Editing a minibinder against an ArnR1-like winged helix-turn-helix protein

The site on this target, an ArnR1-like winged helix-turn-helix domain-containing protein from the TACK group, posed a mixed chemical problem. Aromatic and aliphatic side chains lay among basic residues and the exposed backbone of the N-terminus, so a binder had to cover nonpolar surface while accommodating polar groups.

Target sequence: MTLLKSHIRILKELVNKGEKGVTASKLVSKREYRVKVIKFLESEGLVKVSYSGGGMRVYATERAKKLLERIEKERPELLVNS

Starting design, an 88-residue minibinder: MSKKKKKKLLKIKKKIKKIFEKIKKTISKEVKFYLFALLHNAEKVIEGENVDEAIDNIKEIFKLLKDKKGKHFKEIRKLIKKFLKIAQ

This is the structural model for those sequences.
Amino acid sequence: MTLLKSHIRILKELVNKGEKGVTASKLVSKREYRVKVIKFLESEGLVKVSYSGGGMRVYATERAKKLLERIEKERPELLVNS
Amino acid sequence: MSKKKKKKLLKIKKKIKKIFEKIKKTISKEVKFYLFALLHNAEKVIEGENVDEAIDNIKEIFKLLKDKKGKHFKEIRKLIKKFLKIAQ
């Protein structure tokens, strides 16, 4: 599995927001790409999605938090452009 | 970025999109996602939104496509190189 810089930026924002989560439209503005990228991250176990508020709200998983910690230690250059 | 460069980049993106539409039904879901991401990030470069991040994403997608065989992927990689040369 290879994460693009945009995926890492999304995960950073989600981890930062914690239990509040982030609406999917705020993470990715273009609807067609939004669905595909969120489904990709969900399939990798990196996000969870809730529809209870009438829209798609996205949360980081514990797996995402651990992945970002590993990236910070081993590939910090991937976090610079966020 | 000049209007002339934007026009060239848009033409390259359109060529990539045409190839994507031709092969979309025959490629894996993973490759399809990366080609969709390629077009999305190319659009970001042209619009001037998150350009540095978009360029980095395009470079990573190029690496992921290096092992794909056939005339269509060869042309896509050629178009990516041309896109990056103009955008940078």
């Amino acid at each position: 599995m290879t994460l693009l810089k945009s995926h890492i930026r999304i995960l950073k924002e989600l981890v930062n927001k914690g239990e509040k989560g982030v609406t999917a439209s705020k993470l990715v503005s273009k609807r067609e790409y939004r669905v595909k990228v969120i489904k990709f991250l969900e399939s990798e176990g990196l996000v969870k999605v809730s529809y209870s508020g009438g829209g798609m709200r996205v949360y980081a998983t514990e797996r995402a938090k651990k992945l970002l910690e590993r990236i910070e230690k081993e590939r910090p250059e991937l976090l610079v452009n966020s | 970025m000049s209007k002339k460069k934007k026009k060239k980049l848009l033409k390259i993106k359109k060529k990539i999109k045409k190839i994507f539409e031709k092969i979309k039904k025959t490629i894996s879901k993973e490759v399809k996602f990366y080609l969709f991401a390629l077009l999305h990030n190319a659009e970001k470069v042209i619009e001037g939104e998150n350009v540095d991040e978009a360029i980095d994403n395009i470079k990573e997608i190029f690496k992921l496509l290096k092992d794909k065989k056939g005339k269509h992927f060869k042309e896509i990689r050629k178009l990516i190189k041309k896109f990056l040369k103009i955008a940078q």

All structures and outcomes described here were predicted by a model, and none was measured. Below, target residues are marked as such, and all others belong to the binder.

At the start, F33, F36, A37 and H40 in binder helix 2 covered target H7, K30, Y33, K36, V37 and F40. Helix 3 lay along target T2, L4, K5, S6 and R9. Each variant was built on the running best and compared with it, and edits were carried forward only when it ranked better.

The variant combining H40F and D52N ranked worse than the starting design. H40 had rested against target K30 and Y33, while D52 in helix 3 had no stable contact. The variant could not be placed confidently on the target. Loss of the histidine seemed the likelier cause, although the edits were not separated.

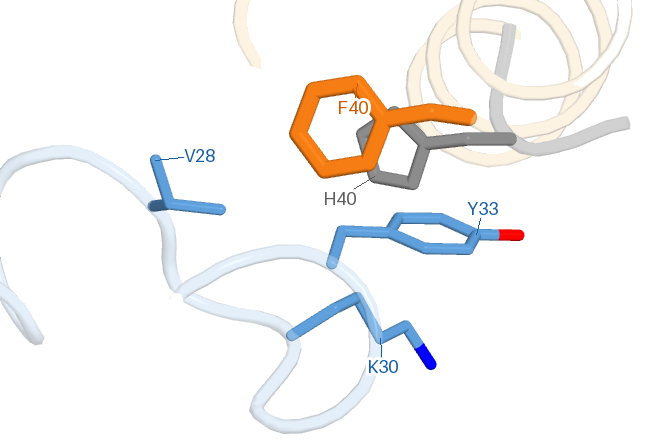
H40F beside target V28, K30 and Y33, with the old side chain gray, the new one orange and target residues blue. In every panel, a dashed line is a polar contact in that particular model; the text follows the consensus of the predictions, so the two can differ.

H40P with I61W scored far below the starting design. I61 in helix 3 had packed against target L4, and no reliable binding geometry remained. Proline may have disrupted helix 2, or tryptophan may have crowded the leucine.

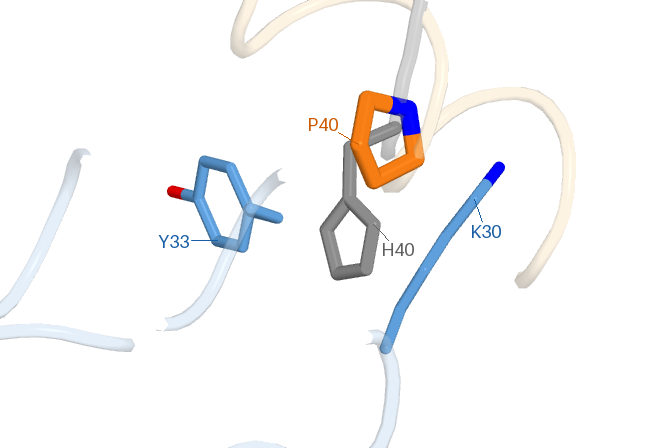
H40P near target K30 and Y33, with the variant laid onto the earlier design's pose.

The loop edit N50R left the ranking essentially unchanged. The asparagine had no regular partner, whereas arginine lay against target R9, and N57 gained a hydrogen bond to target S6. Repulsion between the arginines may have offset the added contact.

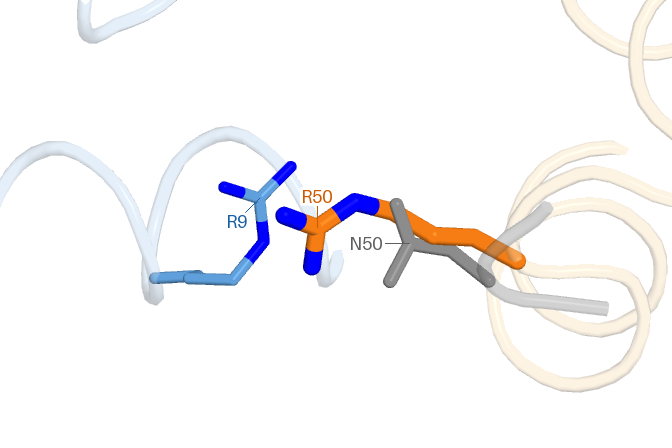
N50R beside target R9.

With N57E in helix 3, predicted affinity rose, and the variant became the running best. Asparagine had hydrogen-bonded to the backbone of target K5. Glutamate instead bonded to the backbone and side chain of target S6 and touched target L4. A carboxylate plausibly suited the free backbone NH groups at the start of this target helix. The binder also shifted, bringing K29 against target F40 and S43 and breaking the salt bridges from E43 to target K30 and from E53 to target R9.

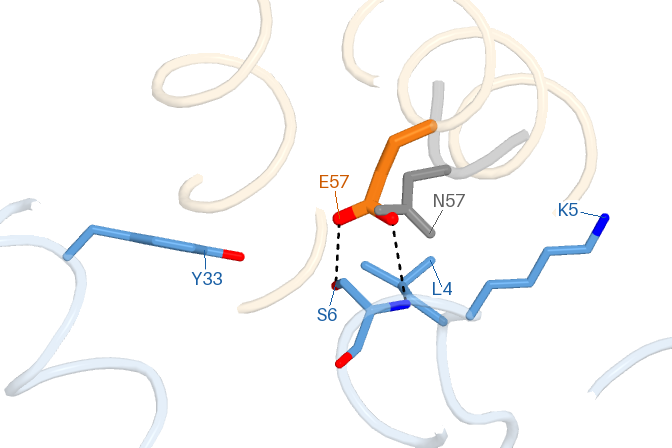
N57E among target L4, K5, S6 and Y33.

Together, E30T, A37I and E43Y in helix 2 were inferior by the score. E30 had contacted target M1 and hydrogen-bonded to the backbone of target T2, A37 had sat against target Y33, and E43 had grazed target K30. The new complex was uncertain, though isoleucine may have been too large for the alanine's space.

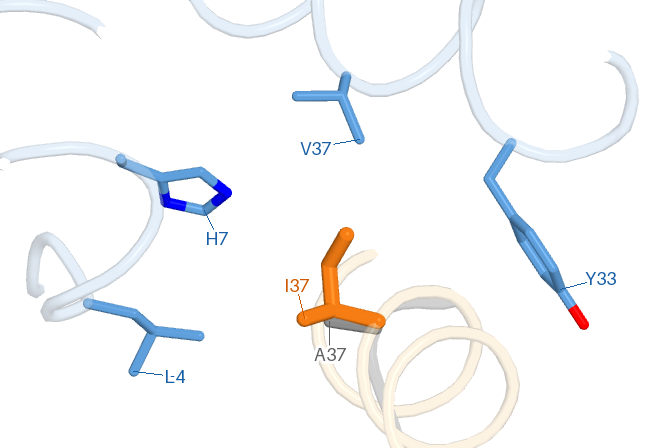
A37I among target L4, H7, Y33 and V37.

H40F alone ranked far worse than the running best. Histidine's fit against target K30 and Y33 gave way to no dependable arrangement, suggesting that its smaller, polar ring supplied something that a phenyl ring could not.

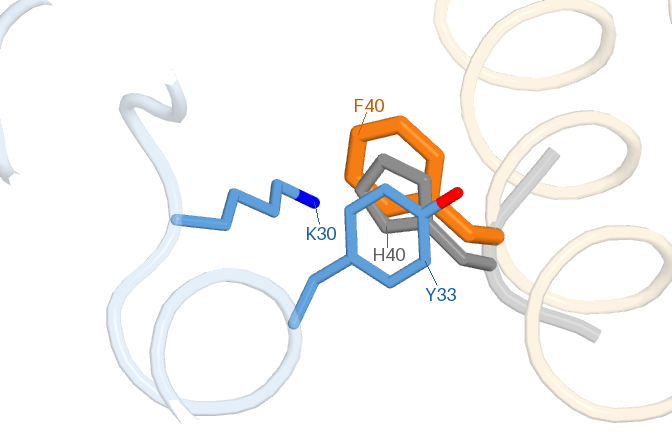
H40F beside target K30 and Y33.

E30N with E43I scored about level with the running best. N30 gave up the hydrogen bond to target T2 and only brushed target M1 and F40, while position 43 stayed at the fringe of target K30. Neither glutamate appeared essential in this design.

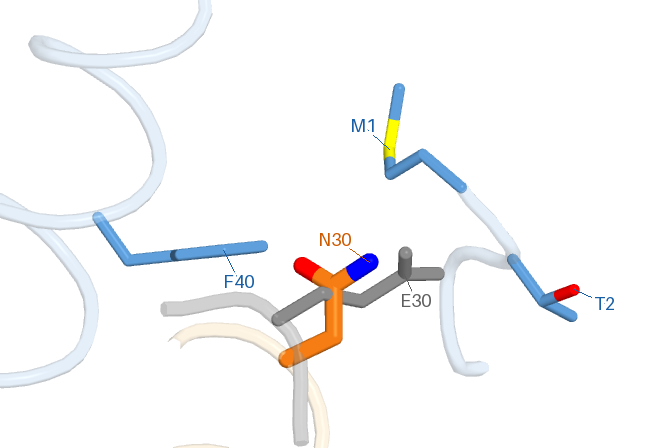
E30N near target M1, T2 and F40.

E53D in helix 3 made no appreciable difference to the ranking. Glutamate had no lasting contact at this stage, and aspartate scarcely reached target S82, so little was apparently at stake.

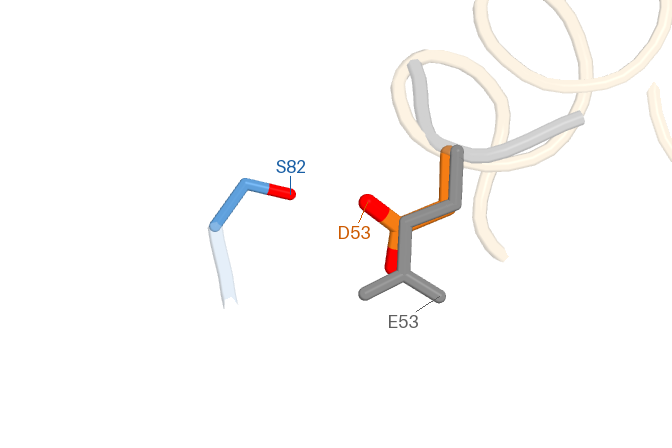
E53D near target S82.

Predicted affinity fell sharply with E49V and E57A. E49, in a loop, had only skimmed target K30, but alanine could not reproduce the hydrogen bonds from E57 to target S6. That loss was the more plausible cause, although the edits were paired and the resulting structure was unreliable.

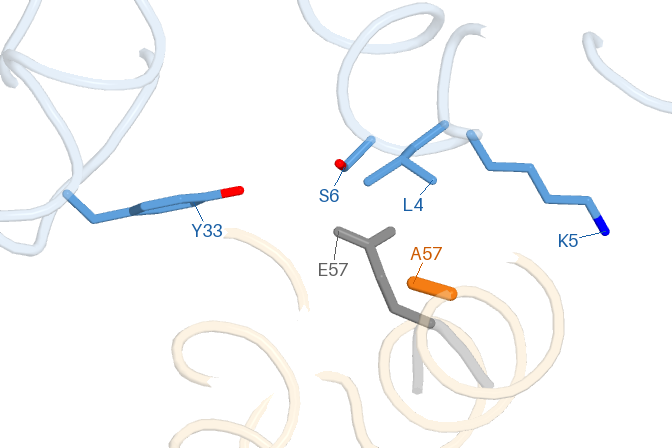
E57A among target L4, K5, S6 and Y33.

F36W with E57D scored above the running best and replaced it. Tryptophan kept the contact with target K36. Aspartate retained glutamate's interactions and added a hydrogen bond to the backbone of target K5, suggesting that the shorter acid capped the target helix more closely. Elsewhere, E53 returned to target S6 and R9, K44 approached target R9, and K29 lost its contacts. Neither edit could be credited alone.

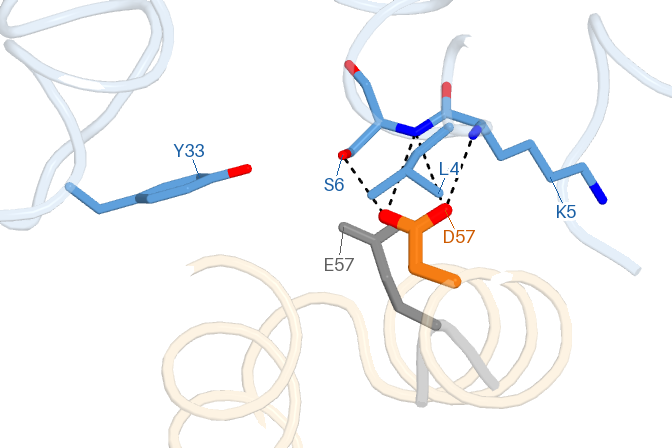
E57D among target L4, K5, S6 and Y33.

F33H was expected to enhance affinity and was carried forward. Phenylalanine had lain against target H7, V37 and F40. Histidine kept the latter two contacts, reached target Y33 and hydrogen-bonded to target H7. A ring able to both pack and bond probably matched this partly polar patch better.

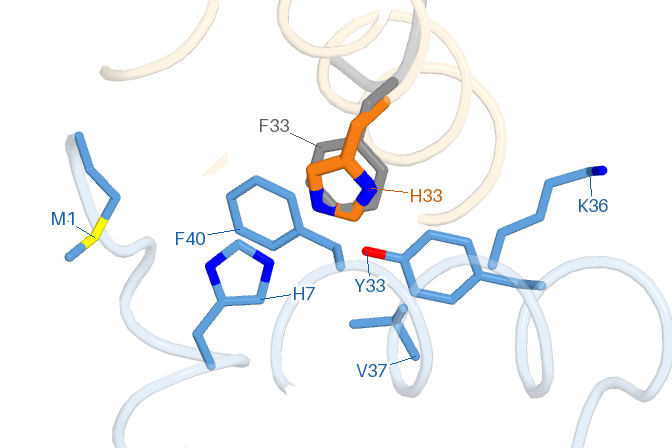
F33H among target M1, H7, Y33, K36, V37 and F40.

The combination of W36Y, N50R and D52S ranked better and became the running best. Tyrosine, like tryptophan, covered target Y33 and K36, and serine kept aspartate's contact with target S82. R50 settled against target R9 despite their like charges, and H33 gained packing with target H7. N50R had been neutral earlier, and the contacts did not single out a source for the gain.

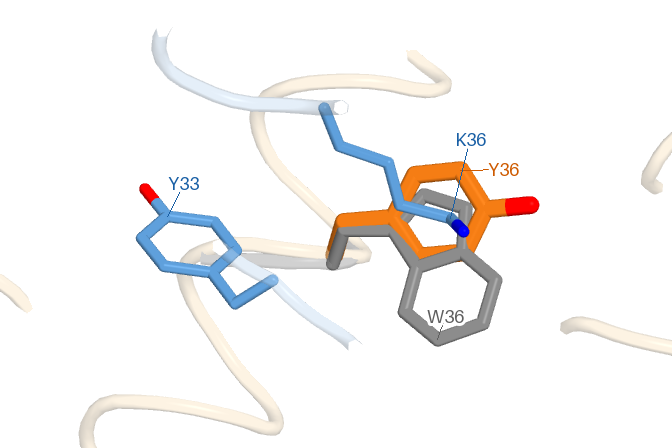
W36Y beside target Y33 and K36.

Y34Q in helix 2 was expected to reduce affinity. Tyrosine had hydrogen-bonded to the backbone of target T2 and leaned on target L4, whereas glutamine held no persistent contact. H33 also lost its interactions with target H7 and Y33, suggesting that the tyrosine helped position its neighbour.

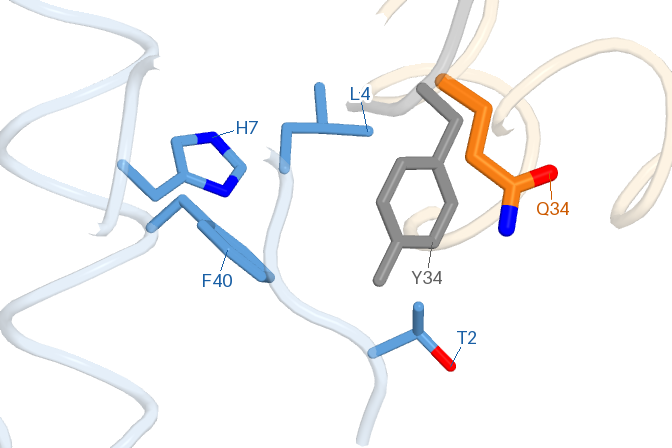
Y34Q among target T2, L4, H7 and F40.

A variant carrying E49L, R50E and E53D scored far below the running best. Position 49 lost a marginal contact with target S29, and E50 hardly reached target R9 despite their opposite charges. D53 kept the salt bridge to target R9 and bonded to target S82, but lost glutamate's packing against target K5, S6 and R9. Reduced packing may have outweighed the better charge match. E53D had been tolerated earlier, when that position was disengaged.

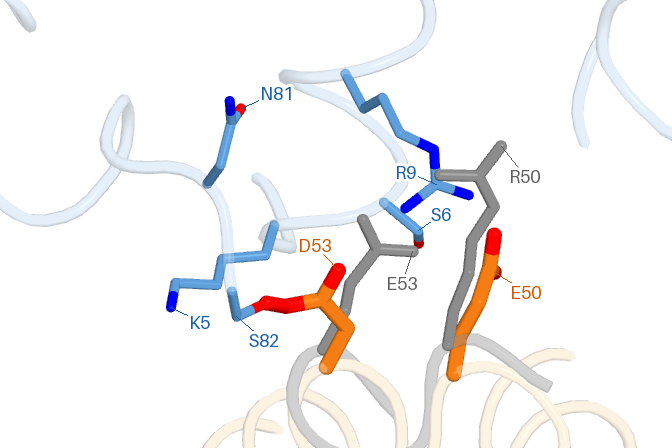
E53D and R50E among target K5, S6, R9, N81 and S82.

Predicted affinity held roughly steady with E60L in helix 3. Both side chains lay against target T2 and L4, which suggested that this contact relied more on carbon surface than on charge.

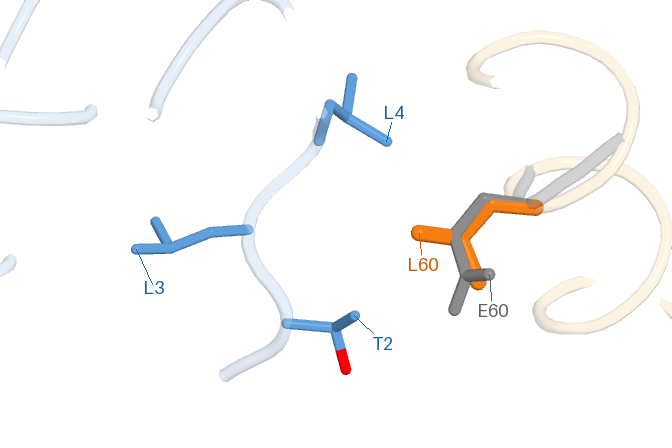
E60L beside target T2, L3 and L4.

K44M, L64I and E75K were jointly superior by the score, and all were kept. Methionine in helix 2 removed a positive charge near target R9 and met target K30, although E43 lost its salt bridge there. I64 preserved leucine's contact with target T2, and position 75 in helix 4 stayed out of steady contact. Relief of repulsion was a reasonable explanation, but was not tested alone.

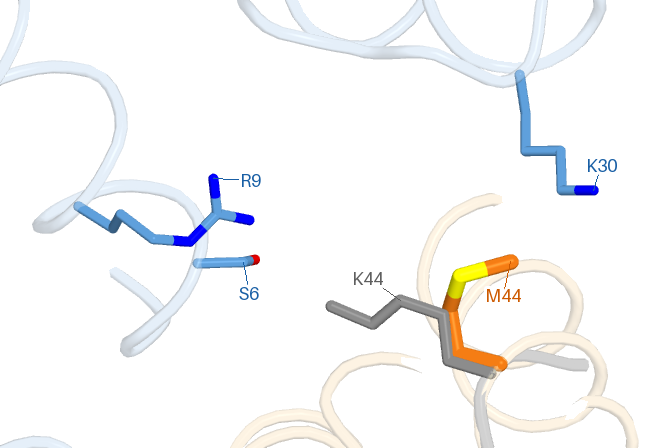
K44M near target S6, R9 and K30.

E49N ranked about the same as the running best and was not kept. Faint contacts with target S29 and K30 disappeared. Target K30 regained its salt bridge with E43 while parting from M44, changes that may have cancelled.

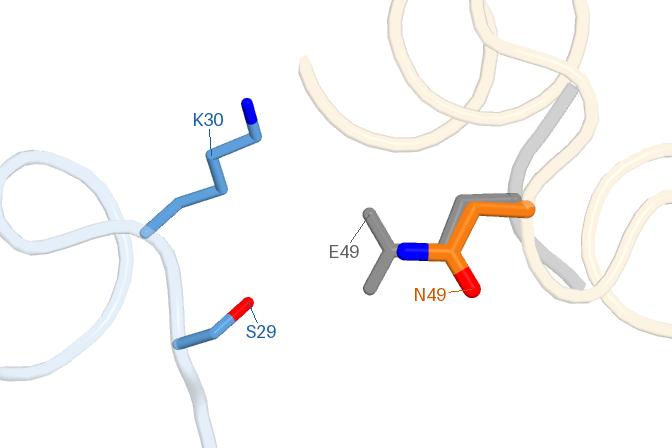
E49N near target S29 and K30.

The best design overall carried F33H, F36Y, K44M, N50R, D52S, N57D, L64I and E75K. It ranked far better than the start, and its interface was predicted with confidence.

Final sequence: MSKKKKKKLLKIKKKIKKIFEKIKKTISKEVKHYLYALLHNAEMVIEGERVSEAIDDIKEIFKILKDKKGKHFKKIRKLIKKFLKIAQ

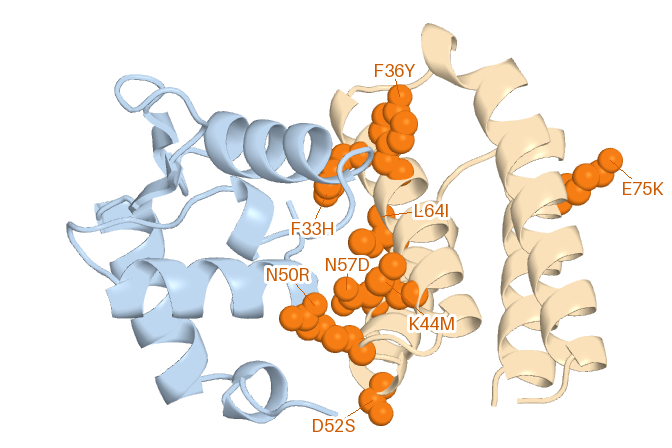
The final complex, with the target pale blue, the binder pale orange and side chains that differ from the start as orange spheres.

The predictions favored an acid at position 57 to hydrogen-bond with the start of the target helix, and histidine at 33 to bond with target H7 while covering target V37 and F40. They also favored keeping tyrosine at 34, against target T2 and L4, and histidine at 40, against target K30 and Y33. Single edits supported each of these preferences. Evidence from combined edits was less direct, and pointed to aspartate as the acid at 57, an aromatic ring at 36, a small residue at 37, an uncharged one at 44, and side chains at 50 and 53 that packed against target R9. Positions 30, 43, 49 and 60 tolerated some substitution. The predictions argued against phenylalanine at 40 and glutamine at 34 and, less directly, against proline at 40, alanine at 57 and tryptophan at 61.